The target is a bacterial PEP-utilising enzyme mobile domain-containing protein.

Target sequence: MGKFFGAPPPPSDEPGVLRGAAGSAGSVRGVARVVRSLADAQRLQPGEILVTETTAPAWTPLFASAAAVVTDTGGVLSHCAVVAREYMIPAVVGTAMATAVIPDGATIEVDGAAGVVRILAD

Starting minibinder sequence: PPPYYYSEEADRELTREHRRVAREGGDEAMARILRIMLKMEGYSEEEIKEMTEELMKLYRELQKRRQ

Co-folded model of the target and the binder:
């Protein structure tokens, strides 16, 4: 089985990997859409992964179209995590720097159970 | 208590409406979700009406693209 505590802390400088809290289980690969405000929310295309600083009730419409959600702030009881579970889409929350690090339009993999986001190179 | 758990009654209603949206994309279900959640965030009735109208425009635009 895996190590109990022996799993190392996530490396802070591992290229292309961000870690956060497990907001909603599931794994998906898709195009990241970095949306910093609801004024830009229309840029999200169906099946893209919403990457944003935080979410609140006004952001709920985007969850119906997103394949996954990744946030800078929040925990497992945040709006993002709760609503993502209702829509059964993966979510990694509290990454601290997803909006700064993930390039808009990049292909990423979200592992909601592990709390890991990987920026994929071609 | 979790930040977005309101009352047992409200939580059950929100779950039901989210399921309806996920299954069939219903405008009325999304509008009700928004009103419930914005009310619990402390917005006034006037603010809720205006915000819901604007957010439903966004929702409908996003749903249109799923076609």
């Amino acid at each position: 089985m895996g190590k109990f505590f022996g799993a190392p802390p996530p490396p802070s400088d591992e290229p292309g990997v961000l870690r956060g809290a497990a907001g909603s289980a599931g794994s998906v690969r898709g195009v990241a859409r970095v949306v910093r405000s609801l004024a830009d929310a229309q840029r999200l295309q169906p099946g893209e992964i919403l990457v944003t600083e935080t979410t609140a009730p006004a952001w709920t419409p985007l969850f119906a179209s997103a394949a996954a959600v990744v946030t800078d702030t929040g925990g497992v009881l945040s709006h993002c995590a709760v609503v993502a579970r209702e829509y059964m889409i993966p979510a990694v929350v509290g990454t601290a720097m997803a909006t700064a690090v993930i390039p808009d339009g990049a292909t990423i993999e979200v592992d909601g159970a592990a709390g890991v986001v990987r920026i994929l190179a071609d | 208590p979790p930040p977005y758990y309101y009352s047992e009654e409200a939580d059950r209603e929100l779950t039901r409406e989210h399921r309806r949206v996920a299954r069939e994309g219903g405008d009325e279900a999304m509008a009700r979700i928004l009103r419930i959640m914005l009310k619990m965030e402390g917005y006034s009735e006037e603010e809720i009406k205006e915000m819901t109208e604007e957010l439903m425009k966004l929702y409908r635009e996003l749903q249109k693209r799923r076609q």

All structures and outcomes here are computed rather than measured, so real binding may differ.

## Trial 1: position 59

Changing Y to L at position 59, in the binder's third helix, is computed to be strongly unfavorable. In the starting design, Y59 rests against the target's P61, and with leucine the model finds no reliable placement for the binder. Aromatic rings stack well on proline, so leucine probably lacks the flat face this spot needs. The starting design remains the running best.

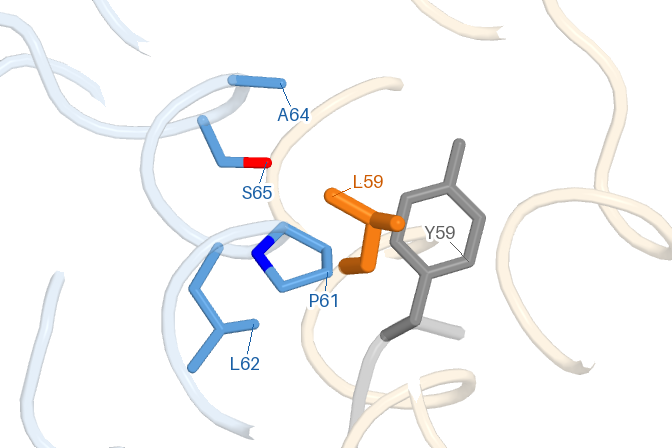
Y to L at position 59 near target P61, L62, A64 and S65, with the old side chain gray, the new one orange and target residues blue, as in all close-ups. These views use one predicted model apiece and draw its polar contacts as dashes; some don't hold up in repeat predictions, and the text doesn't count them.

## Trial 2: positions 18 and 37

Together, H to F at position 18 and M to N at position 37 are computed to be highly unfavorable. From the first helix, the binder's H18 touches target E86 and Y87 and hydrogen bonds to Y87, while M37 in the second helix meets target P57. Phenylalanine cannot make that bond, and asparagine is a short, polar substitute for methionine. Either could explain why the complex becomes uncertain, and neither is kept.

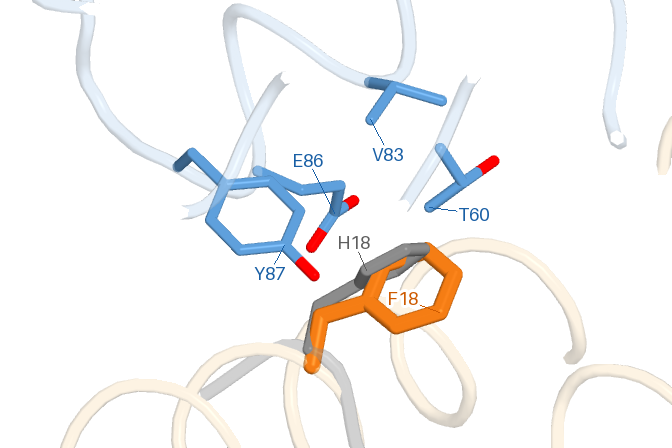
H to F at position 18, overlaid on the earlier pose, with target T60, V83, E86 and Y87.

## Trial 3: positions 30 and 66

This trial pairs M to E at position 30 with R to Y at position 66, and is computed to be very unfavorable. The binder's M30, in the second helix, lies against target T60 and P61. Its R66, near the C terminus, touches target P46 and hydrogen bonds to the backbone of A64. Glutamate may bury a charge, and rigid tyrosine may miss the backbone. The variant has no dependable pose and is dropped.

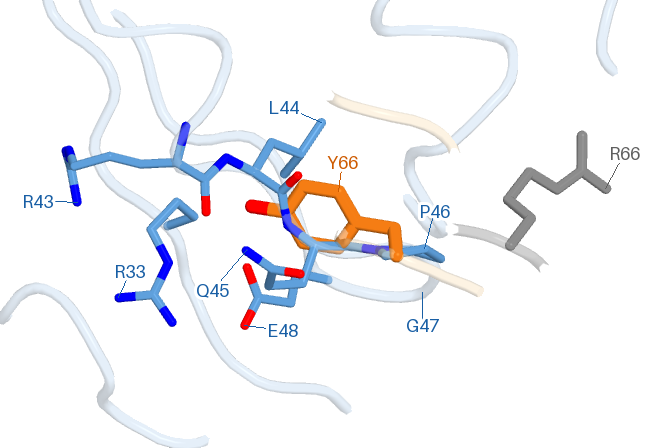
R to Y at position 66, overlaid on the earlier pose, with target R43, L44, Q45 and P46 among the residues drawn.

## Trial 4: positions 38 and 66

The combination of L to F at position 38 and R to K at position 66 is computed to be favorable. In the binder's second helix, L38 only grazes target P57, whereas F38 sits against both P57 and A58, plausibly filling spare room with its ring. K66 preserves the contact with target P46 and the bond to the A64 backbone, and also reaches S65. The gain cannot be assigned to either mutation, and both enter the running best.

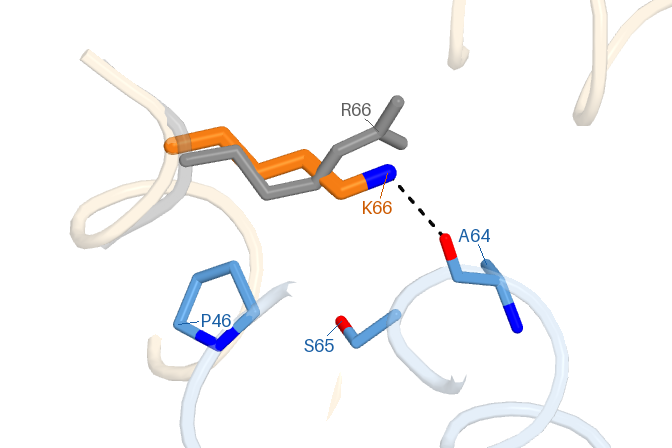
R to K at position 66, beside target P46, A64 and S65.

## Trial 5: positions 55 and 65

Introducing L to Y at position 55 and R to Y at position 65, both in the third helix, is computed to be strongly unfavorable. The binder's L55 contacts target A58. Its R65 lies along target Q42 and P46 and hydrogen bonds to the backbone of Q42 and L44. Tyrosine cannot reproduce arginine's spread of hydrogen-bond donors, and may fit poorly at 55. No convincing complex emerges, so both are discarded.

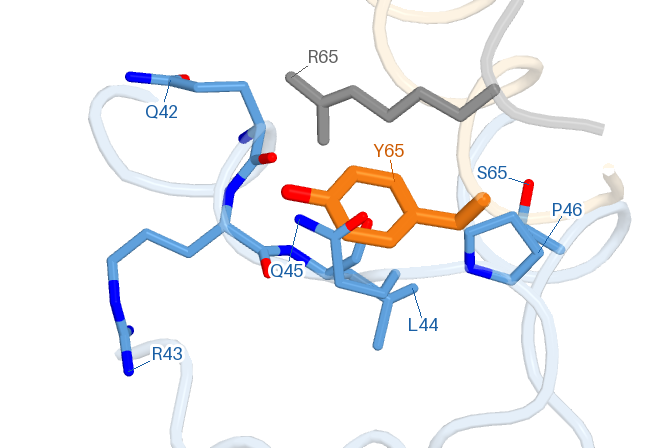
R to Y at position 65, overlaid on the earlier pose, with target residues Q42 through P46 and S65.

## Trial 6: positions 22 and 62

A to S at position 22, made with L to T at position 62, is computed to be unfavorable by a wide margin. The binder's A22 touches target Y87, and the binder's L62 meets the target's own L62. Both replacements add hydroxyl groups at nonpolar contacts, and threonine is also shorter than leucine and less suited to a helix. The model loses confidence in the pose, and the running best stands.

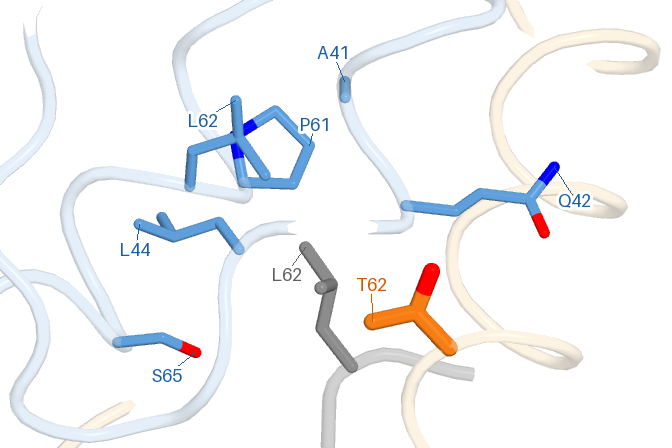
L to T at binder position 62, with target A41, Q42, L44, P61, L62 and S65.

## Trial 7: positions 19 and 33

Here R to Q at position 19 accompanies I to P at position 33, a pair computed to be highly unfavorable. In the running best, R19 hydrogen bonds to the backbone of target E86, while I33 only brushes target T60 and Y87. Proline probably disrupts the binder's second helix, though the shorter, uncharged glutamine could also contribute. The binder's placement becomes unreliable, and neither mutation is retained.

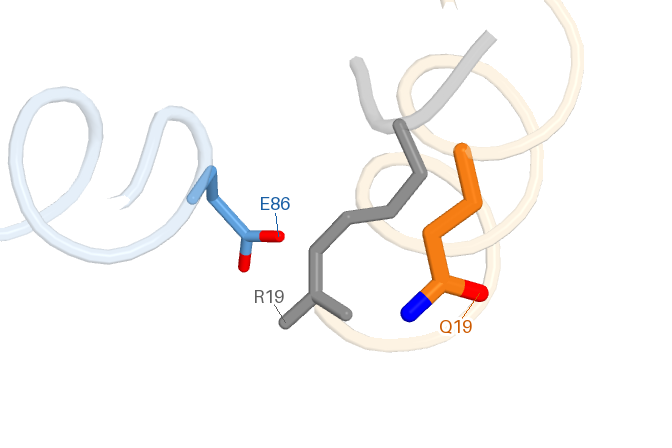
R to Q at position 19, overlaid on the earlier pose, beside target E86.

## Trial 8: positions 38 and 62

With F to Y at position 38 and L to Y at position 62, the design is computed to be very unfavorable relative to the running best. The binder's F38 covers target P57 and A58, and its L62 contacts target L62. Tyrosine brings a hydroxyl to both nonpolar sites, and extra bulk at 62. The variant finds no secure pose and is set aside. Both smaller and larger replacements at 62 have now fared badly, although each had a partner mutation.

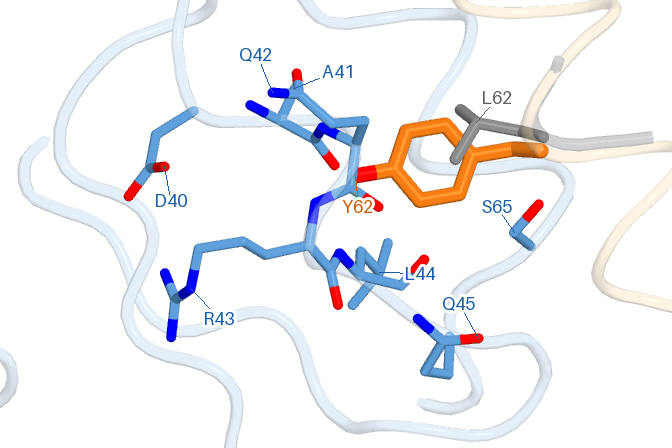
L to Y at binder position 62, overlaid on the earlier pose, with target residues D40 through Q45 and S65.

## Trial 9: positions 15 and 21

The first-helix pair of T to V at position 15 and V to A at position 21 is computed to be strongly unfavorable. The binder's T15 touches and hydrogen bonds to target E86, and V21 leans on target Y87. Valine has threonine's shape without its hydroxyl, while alanine offers less surface to the tyrosine ring. Either loss might leave the pose as uncertain as it is here, and both mutations are dropped.

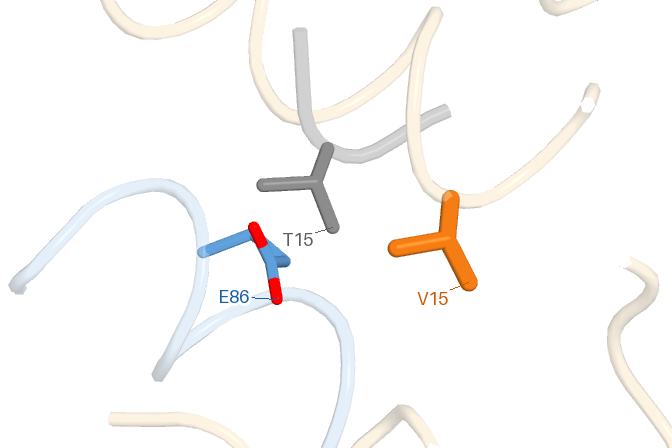
T to V at position 15, beside target E86.

## Trial 10: position 58

On its own, L to N at position 58 is computed to be highly unfavorable. The binder's L58, in the third helix, nestles against target A41, and with asparagine no trustworthy complex is predicted. A methyl side chain offers an amide nothing to bond with, so this position appears to need a hydrophobic residue. Leucine stays.

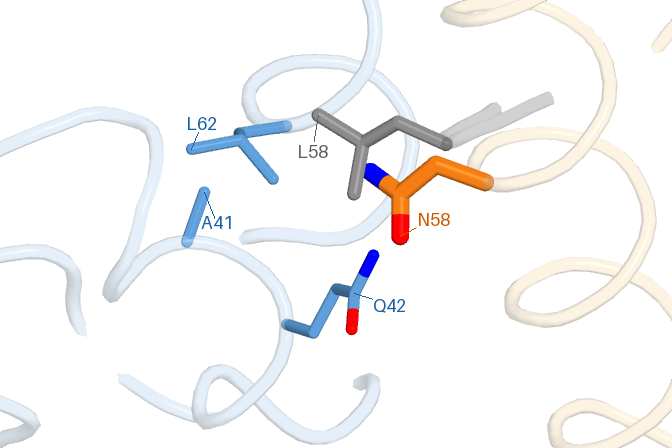
L to N at position 58, with target A41, Q42 and L62.

## Trial 11: position 63

Q to R at position 63 is computed to be unfavorable. From the third helix, the binder's Q63 skims target A64 and S65. Arginine makes no lasting contact, and the binder's K66 loses its touch on S65. The longer, charged side chain may unsettle this end of the helix, and it is not adopted.

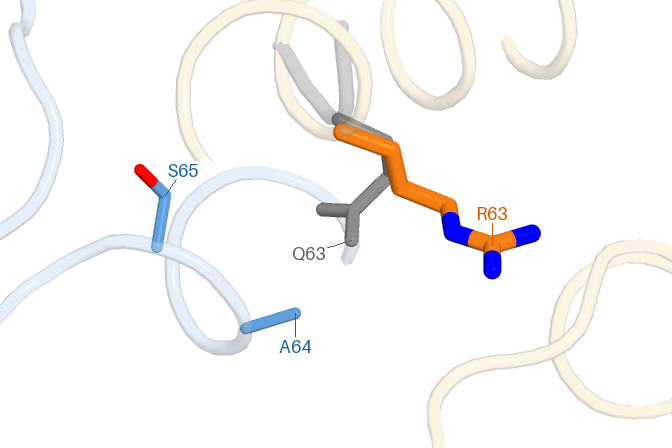
Q to R at position 63, near target A64 and S65.

## Trial 12: positions 63 and 66

Combining Q to E at position 63 with K to R at position 66 is also computed to be unfavorable. The binder's E63 grazes only target A64. R66 still meets target P46, but lacks lysine's S65 contact and its bond to the A64 backbone. Arginine made that bond in the starting design, so the loss may depend on its surroundings, including the new glutamate. The running best is unchanged.

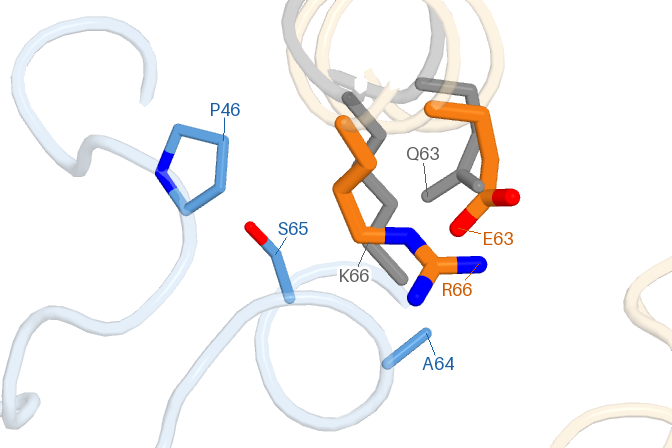
K to R at position 66 and Q to E at position 63, with target P46, A64 and S65.

## Trial 13: position 40

Changing M to N at position 40, in the second helix, is computed to be strongly favorable. Neither residue makes a persistent contact with the target, and the one addition is between the binder's Y4 and target S78. The contacts do not explain so large a gain, which may come from an effect on the binder's own conformation. N40 joins the running best.

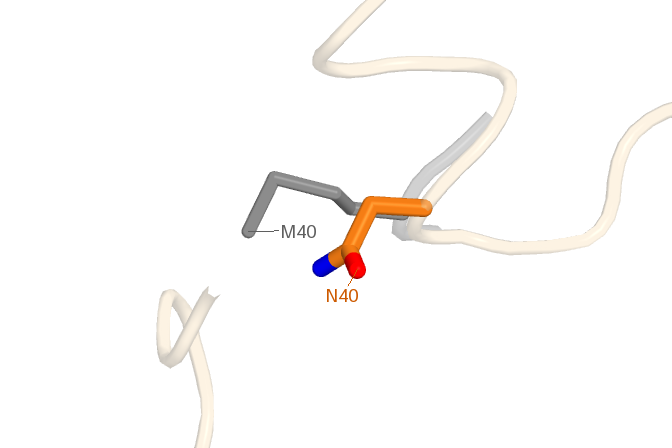
M to N at position 40, with no target residue close enough to be drawn.

## Trial 14: positions 10 and 63

A to G at position 10, together with Q to E at position 63, is computed to be unfavorable. Binder position 10 has no stable target contact either way, and E63 skims target A64 and S65 as glutamine did. The binder's R19 even gains a salt bridge to target E86, so the contacts do not account for the decline. Glycine may loosen the first helix, though every variant with a charge at 63 has also lost ground. Neither mutation is kept.

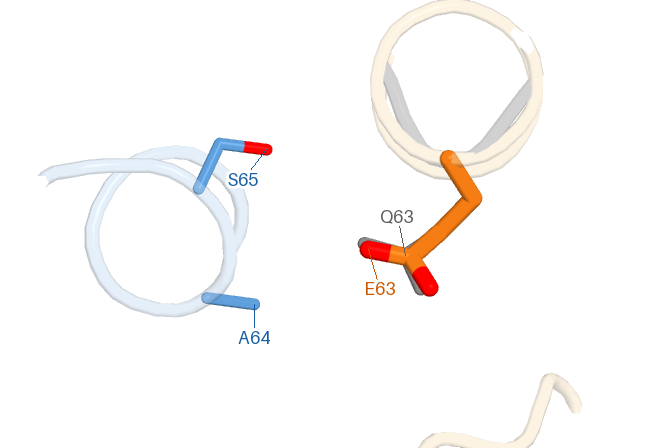
Q to E at position 63, near target A64 and S65.

## Trial 15: position 41

The mutation E to D at position 41 is computed to be roughly neutral. The binder's E41, in the second helix, rests on target P57, which the shorter aspartate only just reaches. The contact between binder Y4 and target S78 also disappears. Neither contact seems to matter much, and the running best keeps E41.

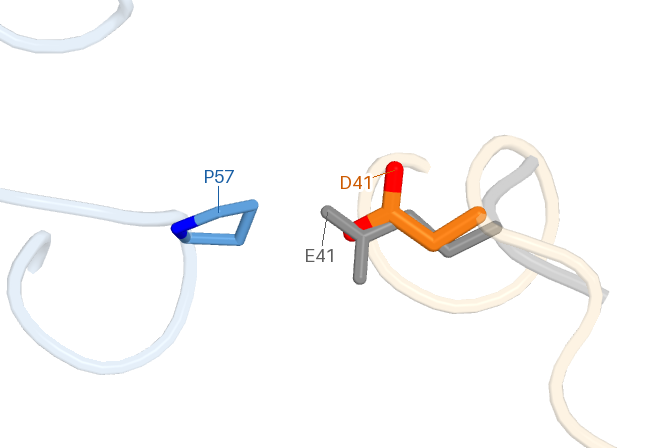
E to D at position 41, beside target P57.

## Trial 16: positions 15 and 26

Made together, T to S at position 15 and G to S at position 26 are computed to be favorable. The binder's S15 keeps the hydrogen bond to target E86 without threonine's additional packing, suggesting that the hydroxyl is the useful part. Position 26, in a loop, has no regular target contact before or after. The binder's Y4 loses its contacts with target P57, S78 and H79, so the contacts offer no clear reason for the gain. Both serines enter the running best.

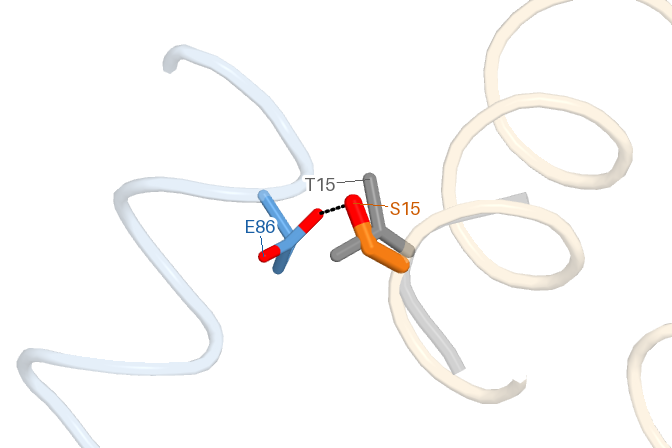
T to S at position 15, beside target E86.

## Trial 17: position 22

A to Q at position 22 is computed to be about neutral. The binder's Q22 maintains alanine's contact with target Y87 and adds a hydrogen bond to that residue's backbone. The bond may merely repay the cost of fixing a flexible side chain and removing its water. This position evidently accepts a larger, polar residue, but A22 stays.

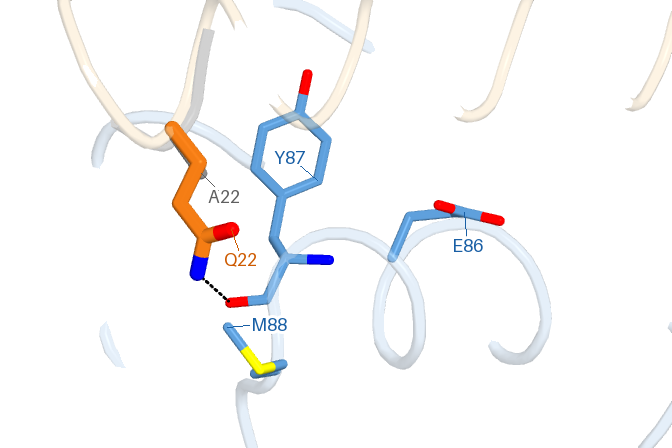
A to Q at position 22, with target E86, Y87 and M88.

## Trial 18: positions 21 and 55

Pairing V to L at position 21 with L to A at position 55 is computed to be very unfavorable. The binder's L21 loses valine's contact with target Y87, and A55 only brushes target A58 and P61, where leucine sat against A58. The binder's H18 also leaves Y87 and hydrogen bonds to target E86 instead. New contacts, from binder Y5 to target L77 and binder M37 to target V83, do not compensate. The interface appears to shift away from Y87, and both mutations are discarded.

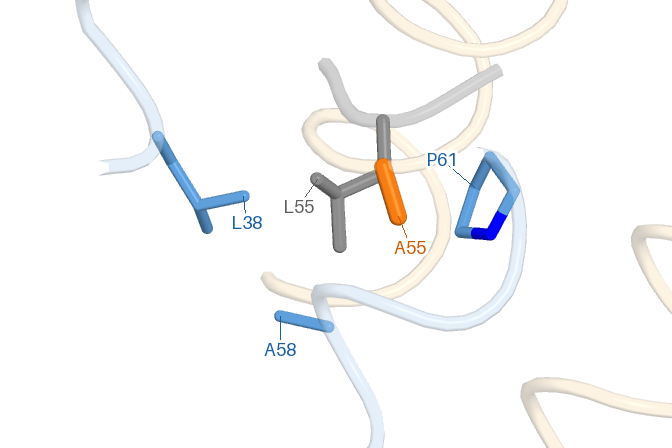
L to A at position 55, with target L38, A58 and P61.

## Trial 19: position 6

Y to F at position 6, in the binder's N-terminal loop, is computed to be unfavorable. Y6 lightly touches target P57, while phenylalanine holds no consistent contact. So faint a contact explains little, and the missing hydroxyl may instead help position the loop. Tyrosine is retained.

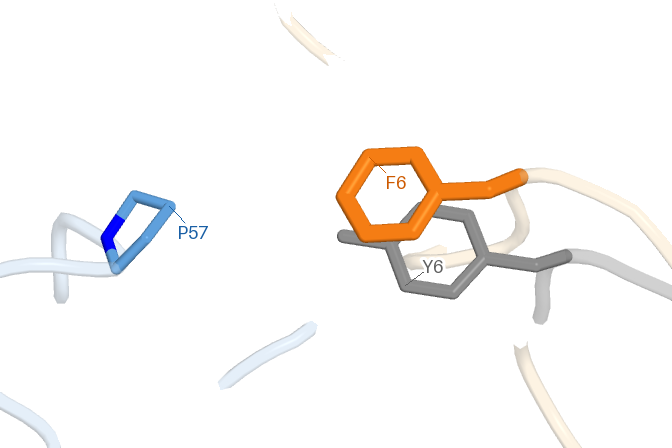
Y to F at position 6, near target P57.

## The overall best design

The best design comes from trial 16. It carries T to S at position 15, G to S at 26, L to F at 38, M to N at 40 and R to K at 66. It is computed to be much more favorable than the start, with a confidently predicted interface.

Final sequence: PPPYYYSEEADRELSREHRRVAREGSDEAMARILRIMFKNEGYSEEEIKEMTEELMKLYRELQKRKQ

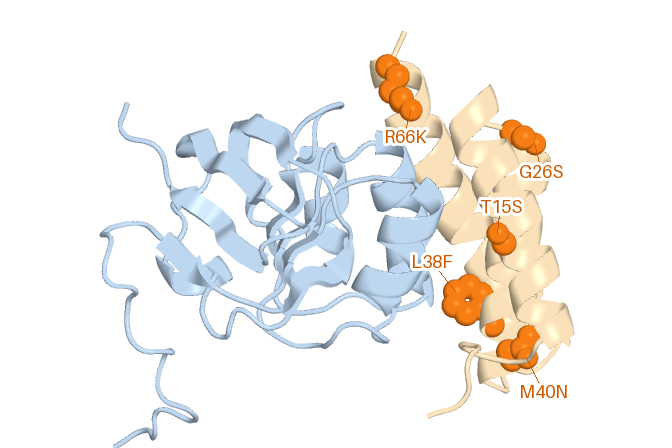
The final complex, with the target pale blue, the binder pale orange and side chains that differ from the start as orange spheres.

## What this target wants

The predictions favor hydrophobic coverage of target A41, P57, A58, T60, P61 and L62. The clearest evidence, from single mutations, supports an aromatic ring at binder position 59 and a nonpolar side chain at 58. Paired mutations suggest keeping methionine at 30 and 37, phenylalanine at 38, and leucine at 55 and 62.

Around this patch, the predictions favor well-placed hydrogen bonds. At target E86 and Y87, the binder offers a small hydroxyl residue at 15, histidine at 18 and a compact valine at 21. Long, basic side chains at binder positions 65 and 66 reach the target backbone at Q42, L44 and A64. Binder positions 22 and 41 tolerate some change, while asparagine at 40 and tyrosine at 6 are preferred despite little or no direct contact.

The predictions argue against polar or poorly sized replacements on the hydrophobic face, a charge at binder position 63, proline or glycine within the helices, and changes that pull the first helix off target Y87.